# A nanobody against an Aureimonas BLUF domain-containing protein

A leucine on one strand of the target, a BLUF domain-containing protein from Aureimonas, draws contacts from four residues of the starting nanobody. Beside it lies an aspartate, and a nearby helix offers a hydrophobic face followed by a glutamate.

Target sequence: MLIRLTYASLLAHDCGPTCINDIVALSAPANQSRGITGVLAVDGERVLQILEGPKEAVVQLYEHIRKDDRHHGVVELDRAIIKAPHFEAWGMVKRSMADAVMLSETL

Starting nanobody: QLQLVESGGGLVQAGGSLRLSCTASGSTYNMGWFRQGPGKEREFVAYIFKIGGLTYYADSVKGRFTISRDNAKNTLYLQMNSLKSEDTAVYYCAAKENSYTDESVWGKGTRVTVSS

In silico complex, binder last:
Amino acid sequence: MLIRLTYASLLAHDCGPTCINDIVALSAPANQSRGITGVLAVDGERVLQILEGPKEAVVQLYEHIRKDDRHHGVVELDRAIIKAPHFEAWGMVKRSMADAVMLSETL
Amino acid sequence: QLQLVESGGGLVQAGGSLRLSCTASGSTYNMGWFRQGPGKEREFVAYIFKIGGLTYYADSVKGRFTISRDNAKNTLYLQMNSLKSEDTAVYYCAAKENSYTDESVWGKGTRVTVSS
């Protein structure tokens, strides 16, 4: 069963551009969870991330993400059952906040 | 089946304000406003998540537009201030019916024309 999980969080105060890239790289090496694709969007300290994939793999990844101290205030916003992934790219792709929201509305 | 009806569009001079409404026929989850200008692709304007009431805006409207919702009235609003000719478009309301539905329902749109 495939799901899309959307969450929001706030970057830690000392998380600069390198830190943001590390979050993306960390999510990309969840390639051991190879059924997972998604989008990470950052606007100032605000983070929006969308994960799509097999339910157990996505939930396991999300539990690791929640424990990452490079951000805080993690809130799950949405968890929908999907028929197929909407993102074609392997791993995690960084996008603008507008692109992330537009993609979540099933372009 | 959920239905969405937009209203509040019209002709306004640059620098003016309009308030759009979107009334839903039943309960809704996440909701948003999108627009399509002449000869352009449909684009994101503003979105509000049910959980936390978190709001997100396109860069082109930040500081000028405010999205809000009144769950008791099943109504979504878009307050548009400091309007520009570039804001001319058909504005669409979109909503999800629940937390596990992938597809959104779309309204038919309301036209906003900003004259210079």

All structures and binding changes here are computed predictions, not measurements. Numbering is sequential along each chain, with no antibody scheme. Target residues are labelled as such; all others are the binder's. Each variant is made from the parent, the best design so far.

At the start, F49, I51 and L54 pack against target L77, while Y29 hydrogen-bonds to its backbone. F34, F44, Y47 and Y56 line the target helix. K62, K96 and D102 form salt bridges with target D43, D78 and R4, respectively.

## 1. Y29R/S104D

Following Y29R/S104D, the binder is predicted to bind about as strongly as before. R29 trades the hydrogen bond to target L77 for a salt bridge with target D78, while D104, like the serine, only grazes target E105. F49 gains contact with target D78, but contacts with target R46 and M102 disappear, perhaps cancelling the gains. Neither mutation is kept.

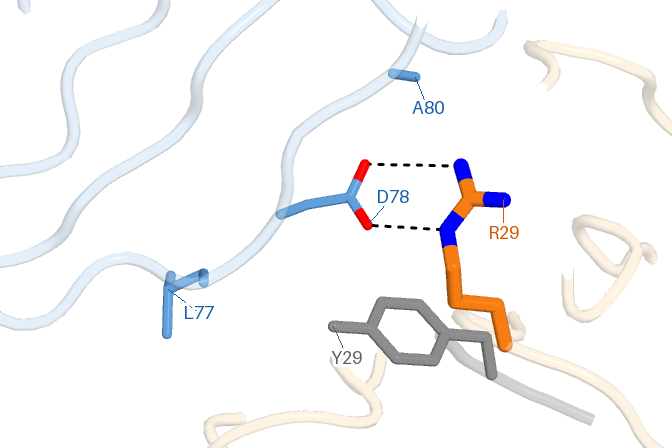
Y29R beside target L77, D78 and A80, with the old side chain gray, the new one orange and target residues blue. Each close-up shows one of several predicted models, with close polar atoms joined by dashes; some don't hold up in repeat predictions, and the text doesn't count them.

## 2. Y56K

Y56K is predicted to be strongly unfavorable for binding. The tyrosine rests against target R46, L48 and M97; with lysine, the binder has no reliable placement. A flexible positive side chain probably suits this mix of hydrophobic residues and arginine poorly. Y56 stays.

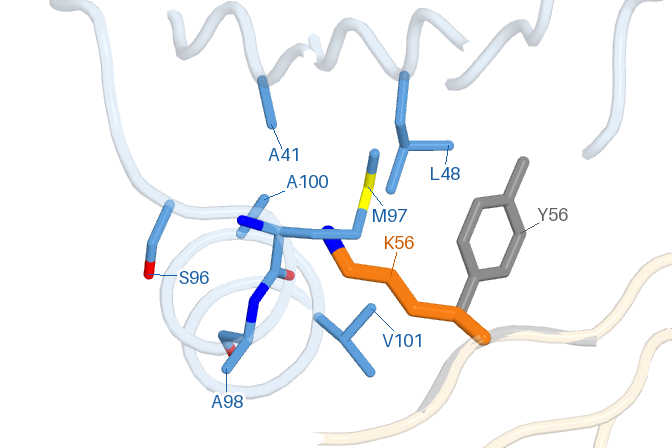
Y56K laid onto the parent's pose, near target L48, M97 and V101.

## 3. I51K/S104H

For the I51K/S104H variant, predicted affinity stays about level with the parent's. K51 gives up the isoleucine's packing against target L77. H104 lies against target E105 and hydrogen-bonds to its backbone, where serine hardly reached. Y29, F34 and Y56 each lose a contact, so gains and losses may balance. The parent is unchanged.

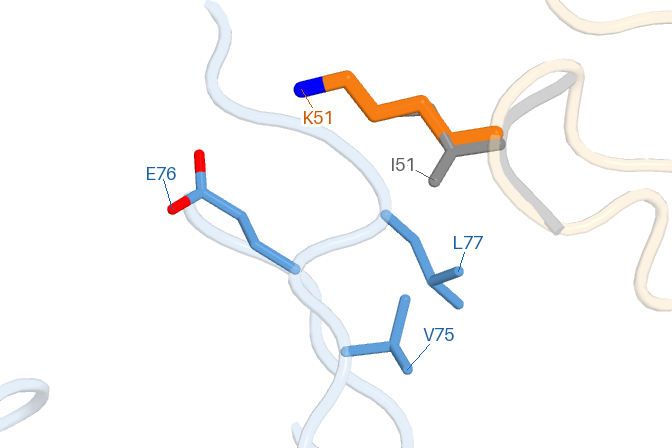
I51K beside target V75, E76 and L77.

## 4. Y47H/K96R

Versus the parent, the Y47H/K96R variant is predicted to be the stronger binder. H47 still packs against target V101 and E105, though without the tyrosine's hydrogen bond. R96 remains near the like-charged target R4 but now bridges to target E105 as well as D78, plausibly because its broad guanidinium group can serve two carboxylates.

N30 also engages target E105 and F34 reaches target L107, while contacts of Y56 with target L48 and D102 with target I82 lapse. Neither mutation can take sole credit, and both are carried forward.

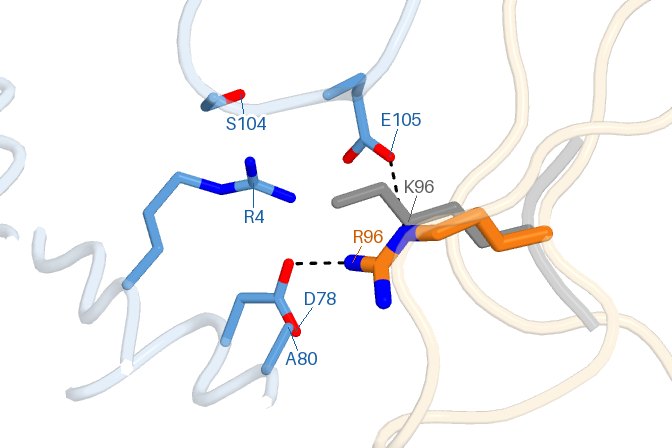
K96R among target R4, D78 and E105.

## 5. F49K

Following F49K, the binder is expected to bind far more weakly. The phenylalanine covers target T6, L48 and L77, and the variant yields no dependable complex. Lysine probably removes that packing while burying a charge on a largely nonpolar patch. F49 stays.

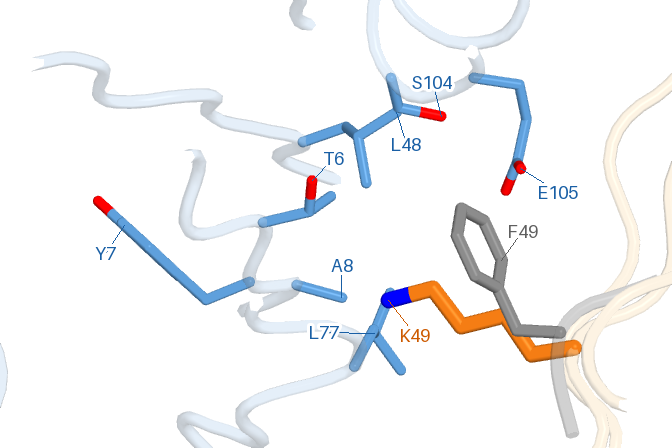
F49K laid onto the parent's pose, near target T6, L48 and L77.

## 6. I51L/L54F/S104N

The predicted effect of I51L/L54F/S104N on binding is unfavorable. L51 and F54 both retain contact with target L77, and the ring also reaches target A8. N104 turns glancing contacts into a hydrogen bond to the target E105 backbone and packing against target L107. Only Y29's hydrogen bond is lost, so the contacts do not readily explain the decline. The variant is dropped.

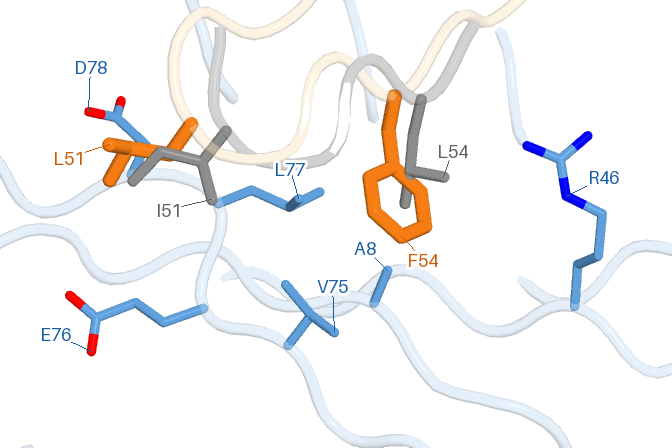
L54F and I51L near target A8, R46 and L77.

## 7. N30Y/F49Y

For the N30Y/F49Y variant, computed affinity falls sharply. In the parent, N30 hydrogen-bonds to target E105 and F49 sits on the target's strands; the variant cannot be placed with confidence. A bulky ring at 30 or a buried hydroxyl at 49 could each be responsible. Neither is kept.

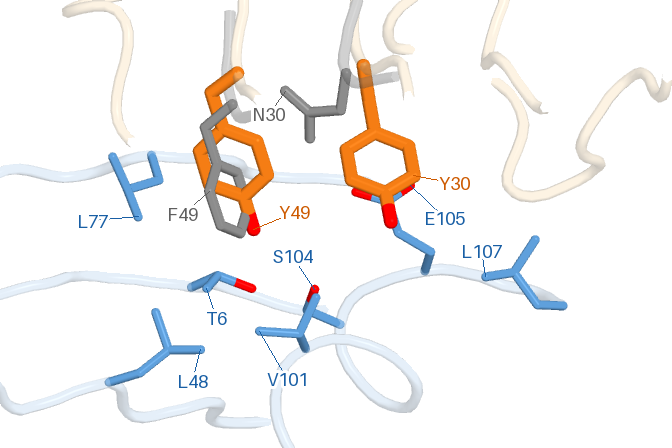
F49Y and N30Y laid onto the parent's pose, near target T6, L77 and E105.

## 8. H47Y/S104A

Versus the parent, the H47Y/S104A variant is modelled as the weaker binder. Y47 keeps the same packing and regains its hydrogen bond to target E105, while N30 stops packing there. A104 loses the serine's light touch on that glutamate. A restored hydrogen bond evidently guarantees no improvement, though either mutation could carry the cost. The parent stands.

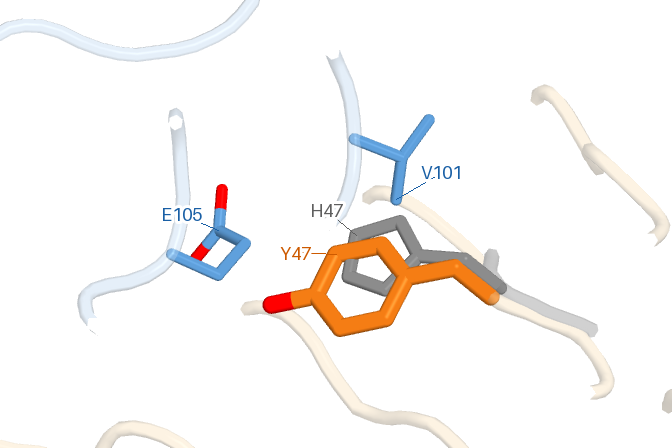
H47Y beside target V101 and E105.

## 9. F49L/I51L

Following F49L/I51L, predicted binding is much weaker. Both original residues contact target L77, and although both replacements are hydrophobic, no convincing binding mode emerges. Leucine may be unable to cover the surface that the flat F49 ring does, but I51L could contribute. Both are discarded.

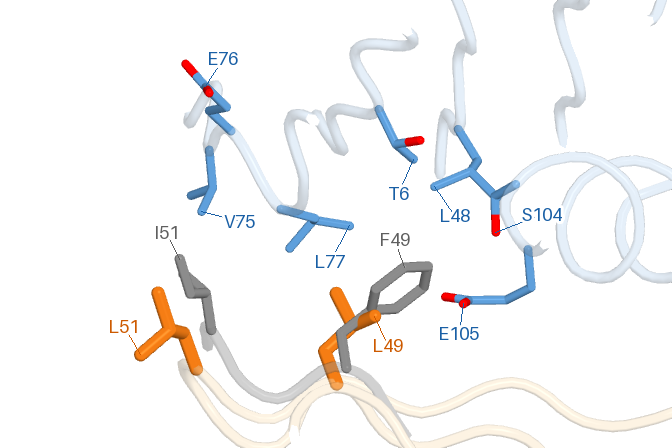
F49L and I51L laid onto the parent's pose, near target T6, L48 and L77.

## 10. Y29F/I51V/R96K

Y29F/I51V/R96K has essentially no predicted effect on binding. Lacking a hydroxyl, F29 exchanges the hydrogen bond to target L77 for packing against target D78. The shorter V51 only skims target L77. K96 keeps the bridge to target D78 and loses the one to target E105, but also sits clear of target R4, which may compensate. The parent is retained.

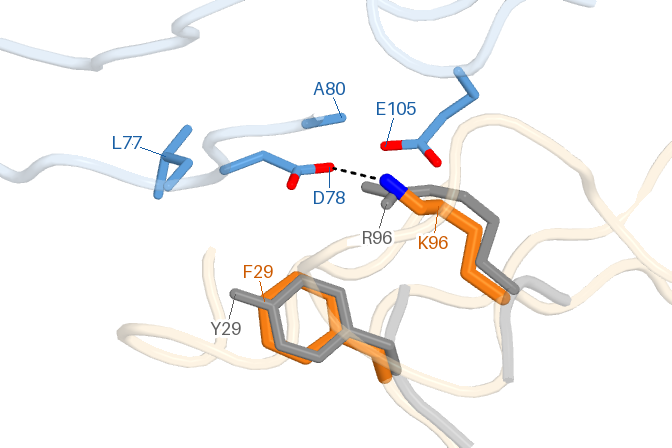
R96K and Y29F near target L77, D78 and E105.

## 11. H47Y/R96T/Y100L

For the H47Y/R96T/Y100L variant, predicted affinity drops far below the parent's. The modelled complex is too uncertain to read. Threonine cannot replace R96's salt bridges to target D78 and E105, making it the likeliest cause. H47's packing against target V101 and Y100's faint contacts with target R79 and I81 may also be disturbed. None is kept.

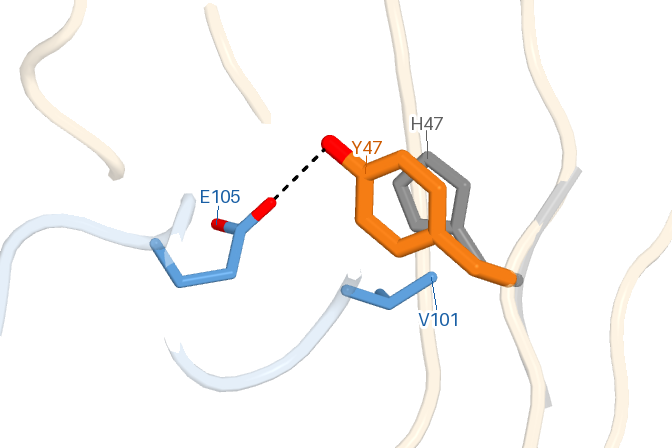
H47Y with target V101 and E105.

## 12. Y29F/I51V/G52L

Versus the parent, the Y29F/I51V/G52L variant is expected to be the stronger binder. F29 again swaps its hydrogen bond for packing against target D78, and V51 holds on to target L77. L52 reaches target V75, where glycine made no lasting contact, and D102 regains target I82.

Extending the hydrophobic cover along the strand is a plausible explanation. However, variant 10 differs at both 52 and 96, so G52L is not isolated. This variant becomes the parent.

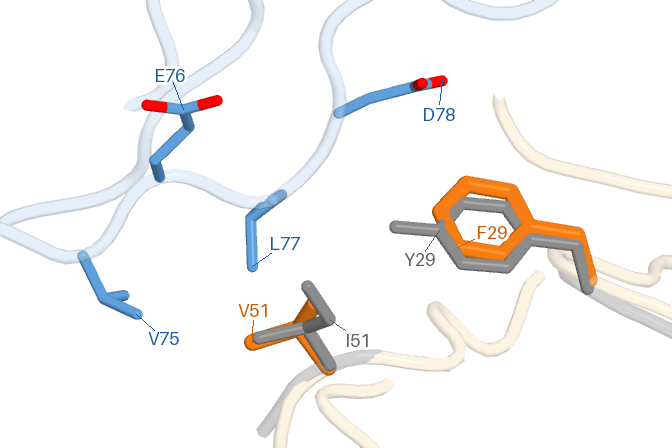
I51V and Y29F along target V75, E76, L77 and D78.

## 13. F49H/Y56R/S99G

Following F49H/Y56R/S99G, the binder is predicted to bind far more weakly. It finds no well-defined position. Polar or charged groups replace both F49, on target T6 and L77, and Y56, on target R46, M97 and V101. That probably matters more than losing S99, which only brushes the target. The parent stays.

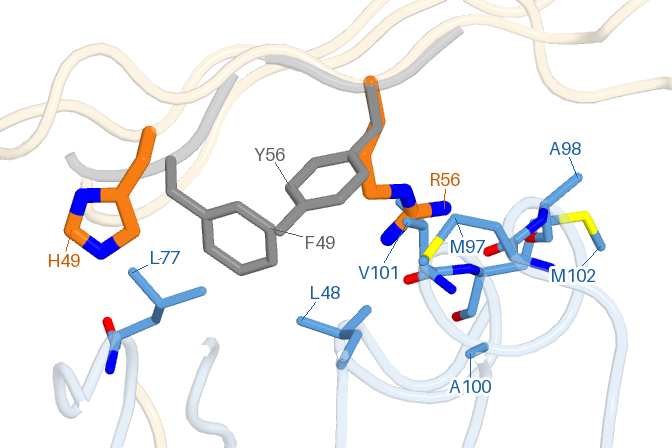
F49H and Y56R laid onto the parent's pose, near target L77, M97 and V101.

## 14. F29Y/R96E/S104Y

F29Y/R96E/S104Y is computed to be highly unfavorable for binding. No trustworthy pose results. E96 would face target D78 and E105, likely turning two salt bridges into repulsion. Y29 was tolerated earlier, though a large ring at 104, near target E105 and L107, could add strain. The variant is dropped.

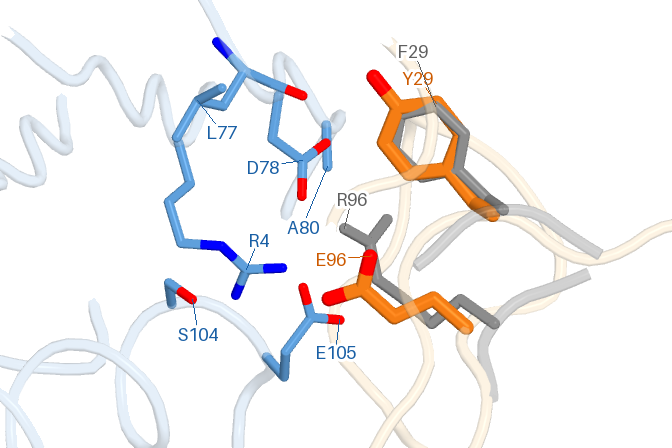
R96E and F29Y laid onto the parent's pose, near target R4, D78 and E105.

## 15. H47Y/T101D

For the H47Y/T101D variant, modelled affinity stays roughly level. Y47 keeps target V101 but loses the packing and hydrogen bond that H47 makes with target E105 in this parent. N30 also lets go of that glutamate, while D101 remains marginal near target A80. Y56 shifts from target V101 to L48, and new contacts from F34 and Y100 may offset the losses. Neither mutation is adopted.

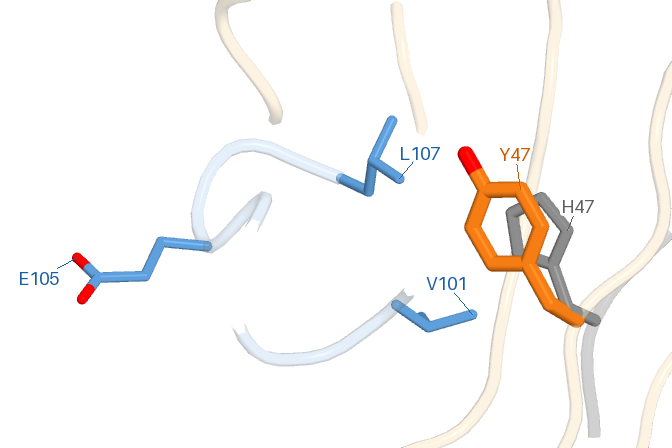
H47Y near target V101, E105 and L107.

## 16. S99R

Versus the parent, the S99R variant is predicted to be the weaker binder. Serine and arginine both merely graze target D78, R79 and A80, so the contacts offer no explanation. Positive charge near target R79 is one possible cost. S99 stays.

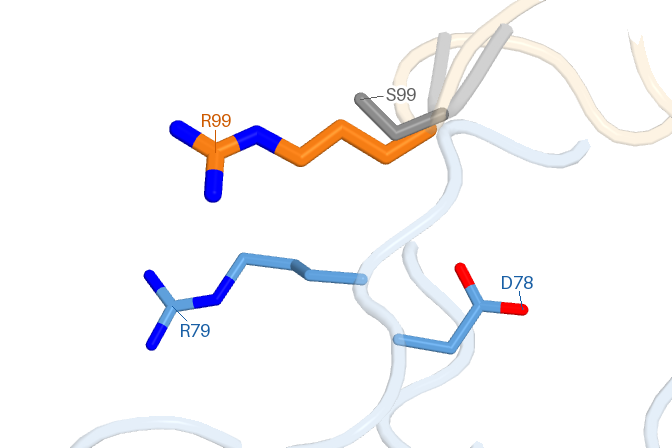
S99R beside target D78 and R79.

## 17. F49I/T55E

Following F49I/T55E, computed binding is much weaker. The variant lacks a credible pose. Branched isoleucine may fit target T6 and L77 less well than the ring. T55 bonds to target R46 through its backbone, which glutamate could in principle also do, but the two effects cannot be separated. Both are discarded.

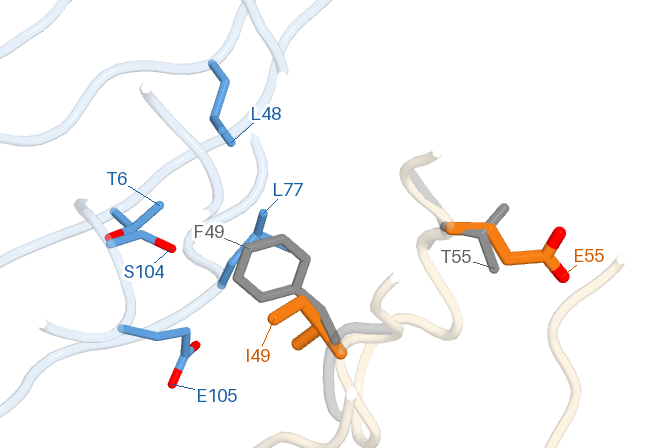
F49I and T55E laid onto the parent's pose, near target T6, L48 and L77.

## 18. E97V

E97V is predicted to be favorable for binding. Neither glutamate nor valine makes a steady target contact, so the effect appears indirect. Neighboring R96 now packs against target E105 while N30 ceases to, and Y100 recovers a backbone-to-backbone hydrogen bond with target I81. Valine may settle the loop carrying R96 and Y100, or removing a negative charge may help near the target's acidic pair. E97V is carried forward.

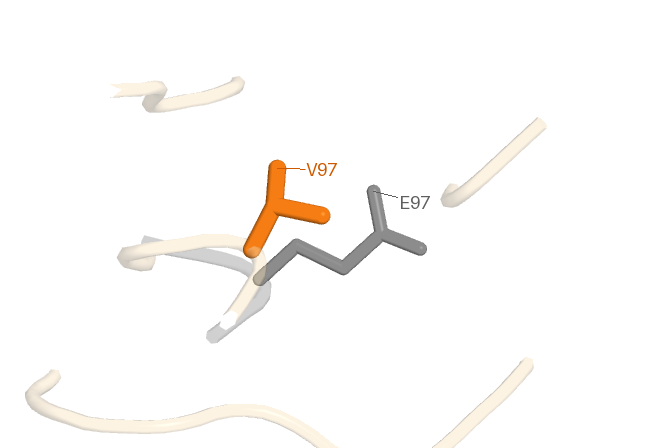
E97V, with no target residue close enough to be drawn.

## 19. F49M/S99Y/T101Y

For the F49M/S99Y/T101Y variant, predicted affinity falls steeply. Its placement is unresolved. Flexible methionine may substitute poorly for the ring on target T6 and L77, and two tyrosines could crowd the target stretch from D78 to I81, which S99 and T101 touch only lightly. The parent is kept.

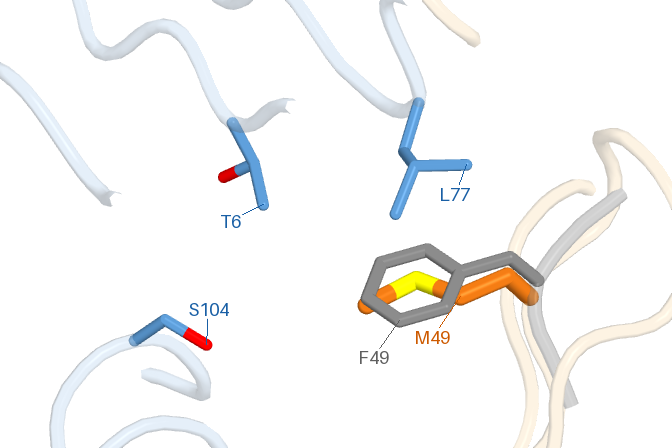
F49M near target T6, L77 and S104.

## What this target wants from a binder

The best design is variant 18, which carries Y29F/Y47H/I51V/G52L/K96R/E97V relative to the start. It is predicted to bind far better than the starting nanobody, with a confidently modelled interface.

Final sequence: QLQLVESGGGLVQAGGSLRLSCTASGSTFNMGWFRQGPGKEREFVAHIFKVLGLTYYADSVKGRFTISRDNAKNTLYLQMNSLKSEDTAVYYCAARVNSYTDESVWGKGTRVTVSS

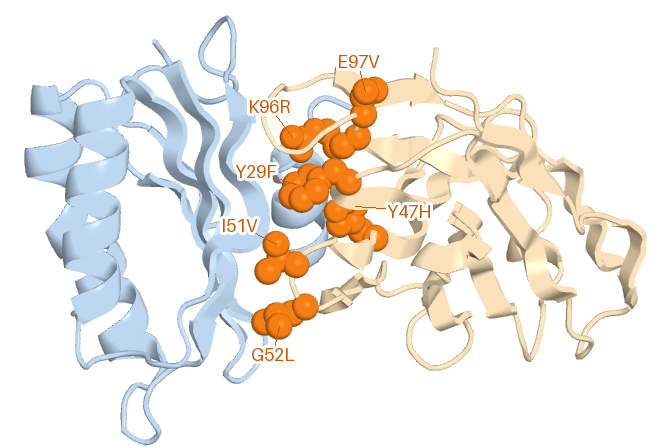
The final complex, with the target pale blue, the binder pale orange and side chains that differ from the start as orange spheres.

The predictions favor an aromatic core: F49 on target T6 and L77, and Y56 on target R46, M97 and V101. F44, never varied, covers more of the helix. Every variant replacing F49 or Y56 fares far worse, although only the lysine substitutions were tested alone. Around this core, nonpolar F29, V51, L52 and L54 cover the target strand from V75 to D78.

Target D78 and E105 favor a positive residue at binder position 96, where lysine is tolerated and arginine reaches both. Compact, polar N30 and H47 accompany it. At the rim, K62 and D102 pair with target D43 and R4, and the T55 and Y100 backbones bond to target R46 and I81. Valine is preferred to glutamate at binder position 97, despite making no steady contact.

In the binder, the predictions argue against lysine at 49 or 56 and arginine at 99. Less directly, they also disfavor even conservative replacements of F49, a bulky residue at 30, and a neutral or acidic residue at 96.